The target is UPF0125 protein Ark11_1418 from Ichthyocystis.

Target sequence: MSTENFNVKVVYALREEAVIISLSVPVGSRIEDAIKMSGMLDRFPKIDLNQQKVGIYGRLHDLSAAVSDGDRVEIYRPILVDPKEIRRLRANKLLLSSGSKST

Starting minibinder: HKSLRELILEFFRTGSSEVGLEIKDLAGSVEALYDYADQNPDIAAEVGQAIQFVEQVEKIEAEAQQ

Co-folded model of the target and the binder:
């Protein structure tokens, strides 16, 4: 008899380690609630949910999204993809492949 | 040649856009990376970090083709 709570995990993957906390949360809990209840913010006070994305299995979710049983909530490090850098890297690779190079 | 696992872990450590592009090229799609995360739960968070990069690149490159 076990539909009152969901079993979830909260993961914070640092560069050299992953911290995983398993916990039971009430049905109706949100991602933000699960993160706070896990104690992850206390353990890593530098986490700022206004600056860092969260998700479940690699998909972004709002902090207000409900969790489901078996969810693994993931706190990501900040990432910025610069379209100009992507285009430069693609162009530079093409130039190298053609045997022509501009440094 | 680095494996997909090695690239994902390297991207996670370095944040290198060049490595992230290699991940996209090797995996082929965001959907392939979701499948990869399912098969490799021990690095699912690292895969998820890479998926955020690859998804953005897919959008950038799709728009550039229009």
């Amino acid at each position: 008899m076990s539909t009152e709570n969901f079993n979830v995990k909260v993961v914070y993957a640092l560069r050299e380690e992953a911290v995983i906390i398993s916990l039971s949360v009430p049905v109706g809990s949100r991602i933000e609630d699960a993160i706070k209840m896990s104690g992850m913010l206390d353990r890593f006070p530098k986490i700022d949910l206004n600056q860092q994305k969260v998700g479940i299995y690699g998909r972004l979710h709002d902090l207000s999204a409900a969790v489901s049983d078996g969810d693994r909530v993931e706190i990501y490090r900040p990432i910025l993809v610069d379209p100009k850098e992507i285009r430069r890297l693609r162009a530079n690779k093409l130039l190298l492949s053609s045997g022509s190079k501009s440094t | 040649h680095k494996s997909l696992r090695e690239l994902i872990l390297e991207f996670f450590r370095t944040g290198s856009s060049e490595v992230g592009l290699e991940i996209k090229d090797l995996a082929g799609s965001v959907e392939a990376l979701y499948d990869y995360a399912d098969q490799n739960p021990d690095i699912a968070a690292e895969v998820g970090q890479a998926i955020q990069f690859v998804e953005q690149v897919e959008k950038i490159e799709a728009e550039a083709q229009q």

All structures and changes in binding described here are computed predictions, not laboratory measurements.

## Mutant 1

If F12W/L21N/G48L/Q56K is made, the binder is predicted to bind far worse, and the starting design remains the baseline. The mutant cannot be placed reliably on the target, so only the old contacts offer clues.

Binder Phe12 lies against target Ala13 and Arg77, Leu21 against target Ile86, Leu89 and Arg90, and Gln56 against target Val81, while Gly48 grazes target Gly58 and Tyr76. The mutations add bulk at 12 and 48 and put polar or charged groups beside hydrophobic surface at 21 and 56. Any of these could be responsible.

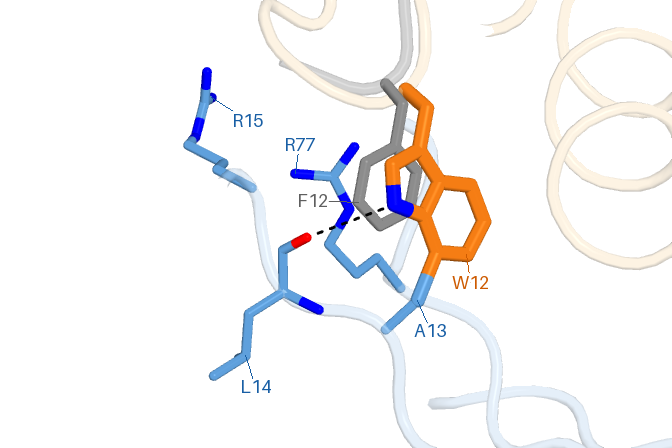
F12W near target Ala13, Leu14, Arg15 and Arg77, with the old side chain in gray, the new one in orange and target residues in blue. Only one of the repeated predictions is pictured each time, with dashes for its possible hydrogen bonds; the text follows the consensus of the predictions, so the two can differ.

## Mutant 2

F12M/Q49H/Q56A/I60M: no predicted change in binding, so the baseline stays. In binder helix 1, Met12 keeps the backbone hydrogen bond to target Arg77 and rests against Ala13 and Leu14. In helix 4, His49 still leans on target Arg77 but lacks the glutamine's hydrogen bond to its backbone. Ala56 still reaches target Val81, and Met60 keeps Pro83 while trading Val81 for Ile86. Much the same surface stays covered, which may explain the tolerance.

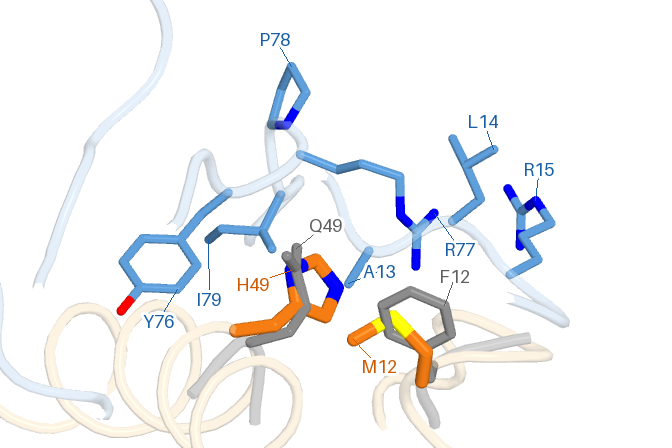
F12M and Q49H near target Ala13, Leu14, Tyr76, Arg77 and Ile79.

## Mutant 3

Introduced into the baseline, S17Q/D25H/A45G/E61D produces a predicted loss in binding and is dropped. Binder Gln17 gains contact with target Ile86, and Asp61 preserves the salt bridge to Arg90. His25, however, gives up the aspartate's salt bridges to target Arg90 and Lys93. Gly45 has only marginal contact, like the alanine before it, but glycine may loosen helix 4. The cost cannot be assigned to one mutation.

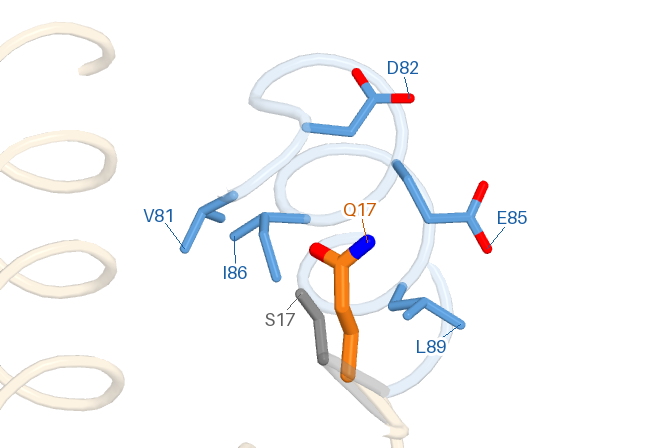
S17Q near target Val81, Glu85, Ile86 and Leu89.

## Mutant 4

With Q56L/I60A, the binder is expected to bind about equally well, and the baseline is unchanged. Binder Leu56 adds target Ile79 to the glutamine's contact with Val81. One turn along helix 4, the smaller Ala60 keeps target Pro83 but loses Val81. Hydrophobic contact gained at one position may offset what is lost at the other.

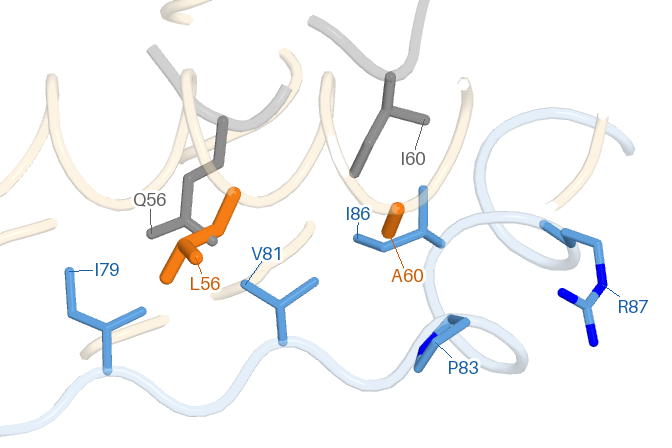
Q56L and I60A near target Ile79, Val81, Pro83 and Ile86.

## Mutant 5

D25E: essentially the same predicted binding, so Asp25 stays. In binder helix 2, the aspartate pairs with both target Arg90 and Lys93. The longer glutamate lies along Lys93 and pairs with it alone. The pairing of this position with Arg90 therefore appears dispensable.

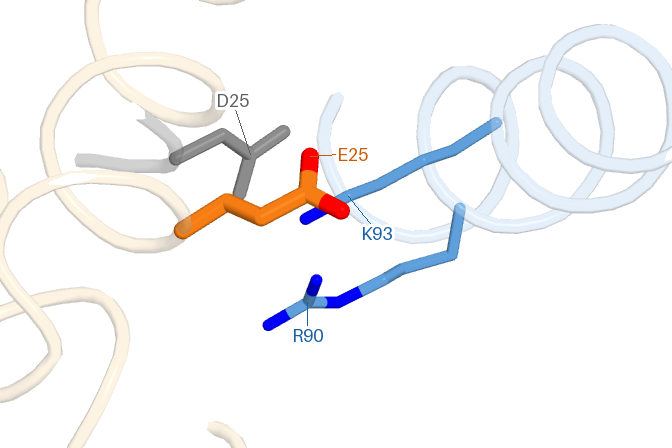
D25E beside target Arg90 and Lys93.

## Mutant 6

In the starting design, E18R/Y34Q/D35E/Q49H produces a predicted gain in binding and becomes the new baseline. In binder helix 3, Gln34 keeps the tyrosine's contact with target Arg59 and adds a hydrogen bond, its amide being a suitable acceptor for arginine. Glu35 comes just within reach of Arg59, and Arg18 is as peripheral to target Leu89 as the glutamate was.

His49 again loses the hydrogen bond to the target Arg77 backbone, but binder Gln52 now makes one and also touches Ile79. Binder Arg13 gains a backbone hydrogen bond to target Arg15. These new polar contacts plausibly help, though no single mutation can take the credit.

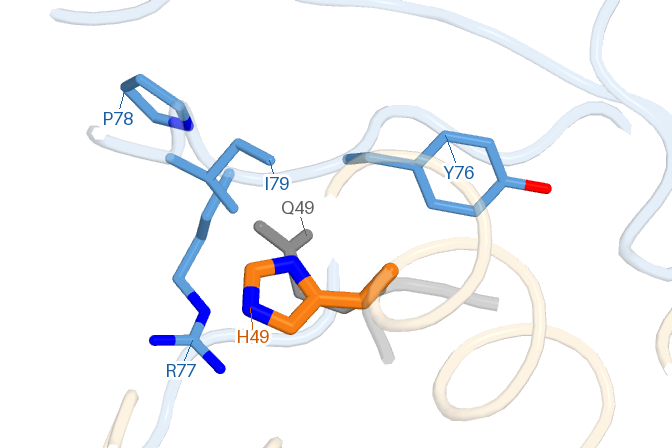
Q49H near target Tyr76, Arg77, Pro78 and Ile79.

## Mutant 7

If G48V/I60A is made, binding is predicted to weaken, and mutant 6 remains the baseline. Binder Val48 presses against target Gly58, Leu60 and Tyr76, which glycine only skims, while Ala60 loses target Ile86. Binder Ala44 and Ala45 lose their contacts with target Tyr57 and Glu74, and Gln34 shifts its hydrogen bond from Arg59 to the Gly58 backbone.

I60A is tolerated in mutant 4, albeit in different company, so suspicion falls on the valine. A branched side chain here may wedge helix 4 out of position.

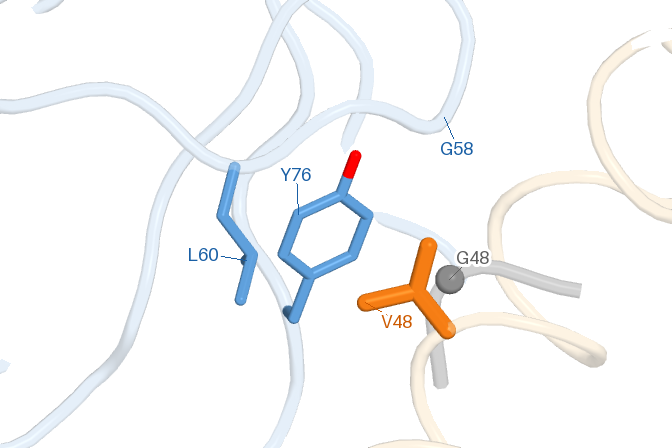
G48V near target Gly58, Leu60 and Tyr76.

## Mutant 8

D25Y/Q56I: no appreciable change in predicted binding, and neither mutation is kept. Binder Tyr25 abandons the salt bridge to target Arg90 and finds no lasting partner. Ile56, like the earlier leucine, touches both target Ile79 and Val81. Either the two effects cancel or both are small. The loss in mutant 3 is thus hard to blame on the missing charge at 25 alone.

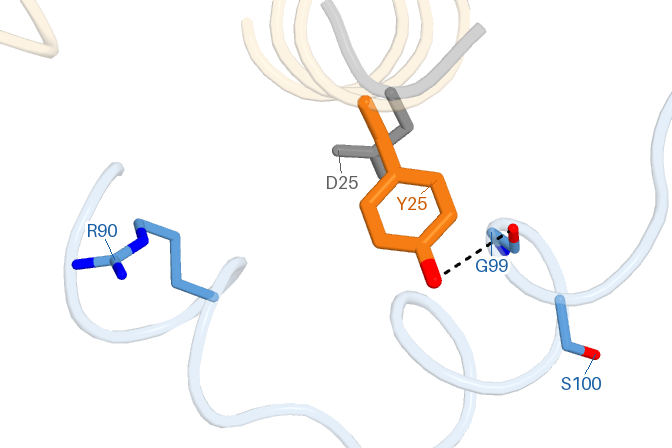
D25Y near target Arg90, Gly99 and Ser100.

## Mutant 9

Added to the baseline, G15D/I60L produces a modelled gain in binding, and both mutations are carried forward. Gly15, in the loop after binder helix 1, has no stable partner. Aspartate there forms salt bridges with target Arg15 and Arg77, and binder His49 gains a hydrogen bond to Arg77. Binder Leu60 keeps target Pro83 but loses Ile86. An acid serving two arginines is the likelier source of the gain, although it is not tested alone.

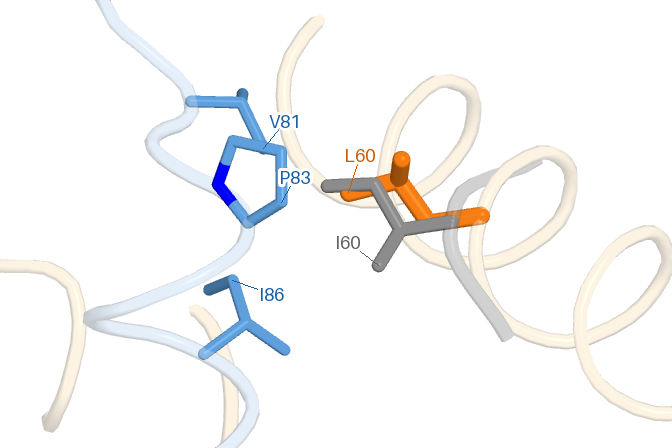
I60L near target Val81, Pro83 and Ile86.

## Mutant 10

With D38V/H49I, the binder is expected to bind worse, so mutant 9 stays as the baseline. Binder Asp38 forms a salt bridge with target Arg59, whereas valine merely brushes Tyr57. Ile49 spreads over target Tyr76, Arg77 and Ile79 but cannot make the histidine's hydrogen bond, and binder Gln52 loses its bond to the Arg77 backbone. The extra hydrophobic contact apparently does not repay the lost polar interactions.

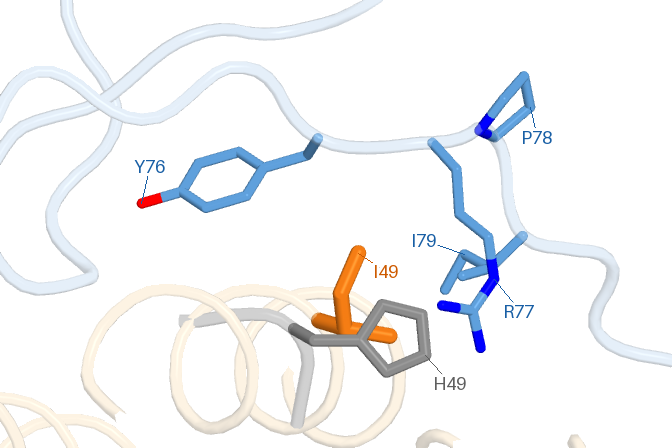
H49I near target Tyr76, Arg77, Pro78 and Ile79.

## Mutant 11

R13Q/I51N: a far worse binder by prediction, so the baseline stands. No dependable model of the complex emerges. In the baseline, binder Arg13 bonds to target Arg15 through its backbone, which glutamine could also do. Binder Ile51 rests against target Leu60, and asparagine, being polar and a poor helix former, seems the more disruptive replacement. This mutant alone cannot separate the two.

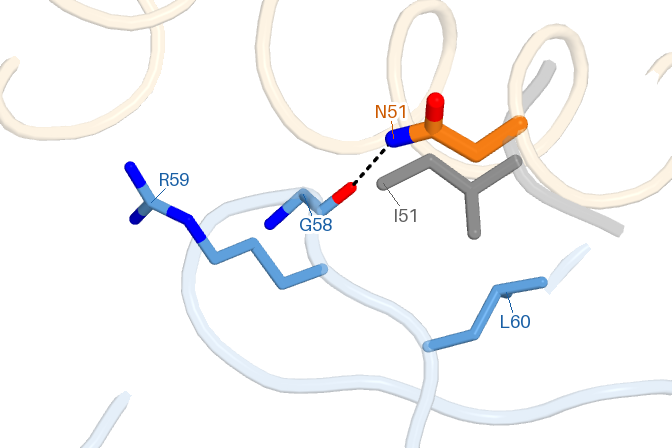
I51N near target Gly58, Arg59 and Leu60.

## Mutant 12

Introduced into the baseline, E22Q produces no net change in predicted binding and is not retained. Neither glutamate nor glutamine at this position in binder helix 2 makes a persistent target contact, which fits the indifference to its charge.

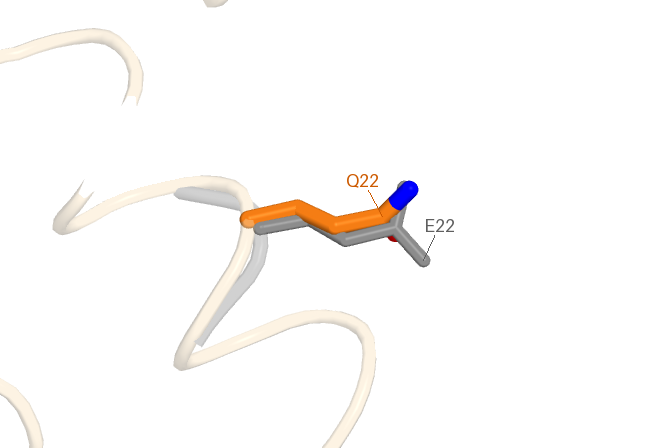
E22Q, with no target residue close enough to be drawn.

## Mutant 13

If F12S/A37H is made, predicted binding falls sharply, and the baseline is kept. Binder Ser12 retains the backbone hydrogen bond to target Arg77 but no longer covers Ala13 and Leu14, as phenylalanine and methionine do. His37 reaches target Tyr57 and hydrogen-bonds to Glu74, where alanine has little contact.

Meanwhile, binder Asp38 loses its salt bridge to target Arg59, Pro41 its backbone bond to Arg72, and Ala44 its contact with Tyr57. Lost hydrophobic cover at 12, crowding at 37, or both could explain the drop.

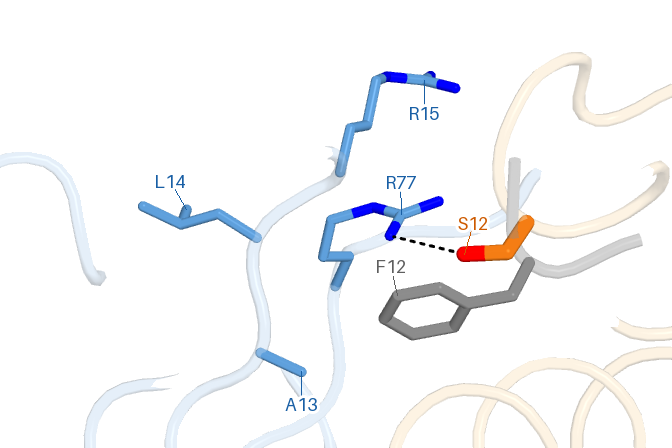
F12S near target Ala13, Leu14, Arg15 and Arg77.

## Mutant 14

A44E/E55N: a much worse binder in the prediction, and both mutations are discarded. Binder Glu44 leaves the alanine's contact with target Tyr57, lies against Ile20 and Arg72, and forms salt bridges with Lys9 and Arg72. Asn55 is marginal to the interface, as the glutamate was.

Binder Asp38 switches from target Arg59 to Arg72, and the contacts of binder Pro41 with Arg72 and Ala45 with Glu74 disappear. The new salt bridges may come at the price of the existing fit, though asparagine could also destabilize helix 4.

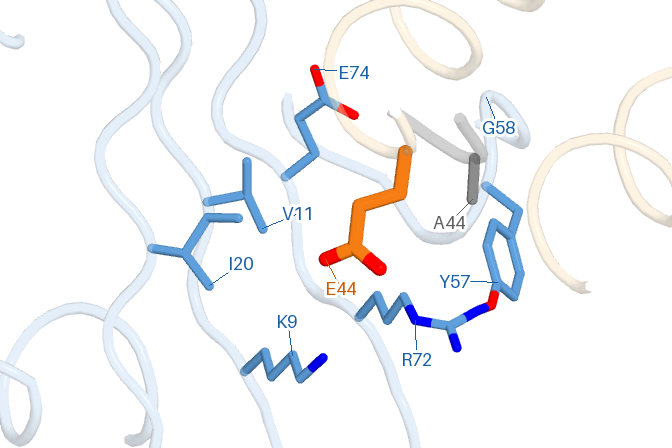
A44E near target Lys9, Ile20, Tyr57, Arg72 and Glu74.

## Mutant 15

Introduced into mutant 9, E22Q/I51T produces a predicted gain in binding and becomes the baseline. Binder Gln22 still has no target partner and is neutral alone, so the gain most likely comes from I51T.

Threonine keeps the isoleucine's contact with target Leu60. Binder Ala37 now meets target Gly58 and binder Glu55 pairs with target Lys53, although binder Lys59 also approaches that like charge. Unlike asparagine, threonine retains a branched shape and a methyl group, and its smaller size may let the helices settle closer.

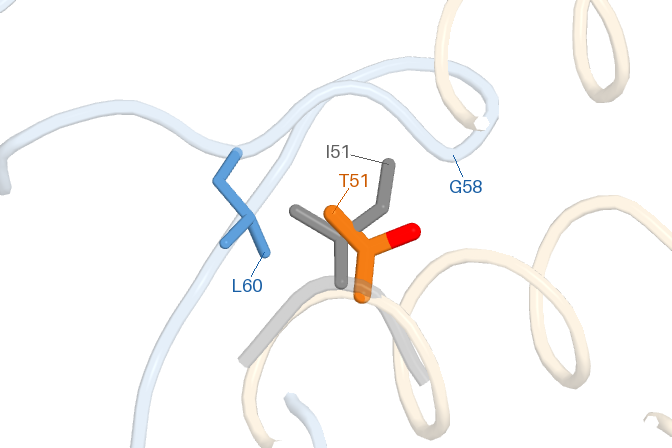
I51T near target Gly58 and Leu60.

## Mutant 16

With R13Q alone, the binder is predicted to bind better, making this the new baseline. Binder Gln13 keeps the backbone hydrogen bond to target Arg15 and adds another to that residue's backbone. Removing a positive charge beside a target arginine may also help. The result points to I51N as the cause of the loss in mutant 11, although the background differs.

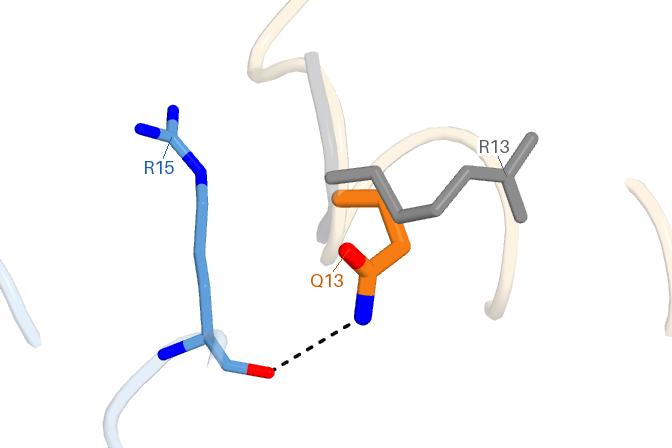
R13Q beside target Arg15.

## Mutant 17

Q56E: far weaker predicted binding, so Gln56 stays. The complex can no longer be modelled with confidence. Binder Gln56 lies against target Val81, and glutamate is nearly the same shape, which implicates the charge. Alanine, leucine and isoleucine appear in tolerated mutants, whereas lysine appears in mutant 1. Together these suggest that a charge is costly to bury against this hydrophobic stretch.

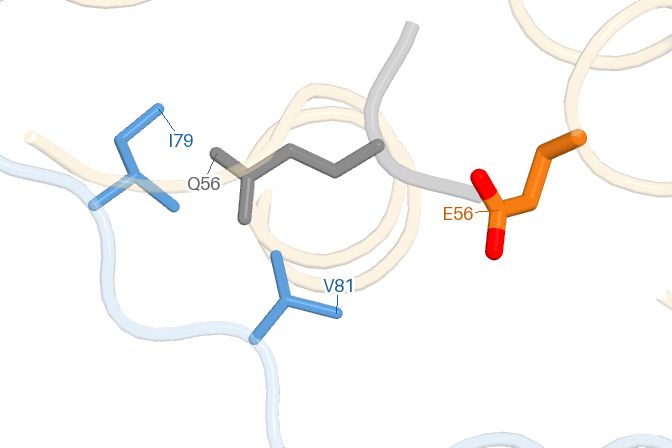
Q56E near target Ile79 and Val81, with the mutant laid onto the earlier design's pose.

## Mutant 18

Placed in the baseline, D38E produces a large predicted loss in binding and is not adopted. No credible binding arrangement is found. Binder Asp38 pairs with target Arg59, and glutamate keeps the charge while adding one methylene. The spacing may be exacting, but the contacts do not explain so large an effect.

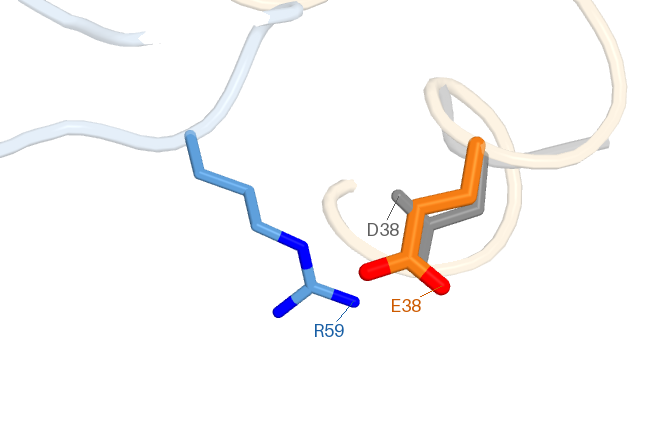
D38E beside target Arg59, with the mutant laid onto the earlier design's pose.

## The resulting design

Mutant 16 is the best overall, carrying R13Q/G15D/E18R/E22Q/Y34Q/D35E/Q49H/I51T/I60L. It is predicted to bind far better than the starting design, with a confidently modelled interface.

Final sequence: HKSLRELILEFFQTDSSRVGLQIKDLAGSVEALQEYADQNPDIAAEVGHATQFVEQVEKLEAEAQQ

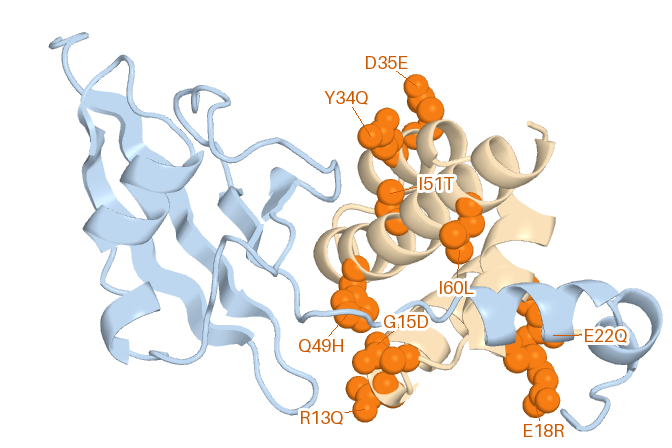
The whole final complex, with the target in pale blue, the binder in pale orange and side chains that differ from the start as orange spheres.

## What this target wants

The predictions favor polar partners for the target's arginines. Around target Arg15 and Arg77, that means binder Gln13 and Asp15, with His49 and Gln52 supplying hydrogen bonds. At target Arg59, it means Gln34 and specifically aspartate at 38. Binder Asp25 and Glu61 pair with target Arg90, though the bridge from 25 looks optional.

The favored hydrophobic contacts are phenylalanine or methionine at binder 12, over target Ala13 and Leu14, and cover for the target stretch from Ile79 to Leu89. Binder Leu21, Phe53, Gln56 and Leu60 provide that cover. Position 56 appears to accept several uncharged side chains, and 60 several nonpolar ones.

Facing target Tyr57, Gly58 and Leu60, the predictions favor small residues: binder Ala37, Ala44, Gly48 and Thr51. Every mutant that enlarges 37, 44 or 48 fares worse, though each carries other mutations too. The clearest changes to avoid are glutamate at 38 or 56, followed on less direct evidence by asparagine at 51 and serine or tryptophan at 12. New contacts are not enough on their own, since several mutants gain them while displacing others and are predicted to bind worse.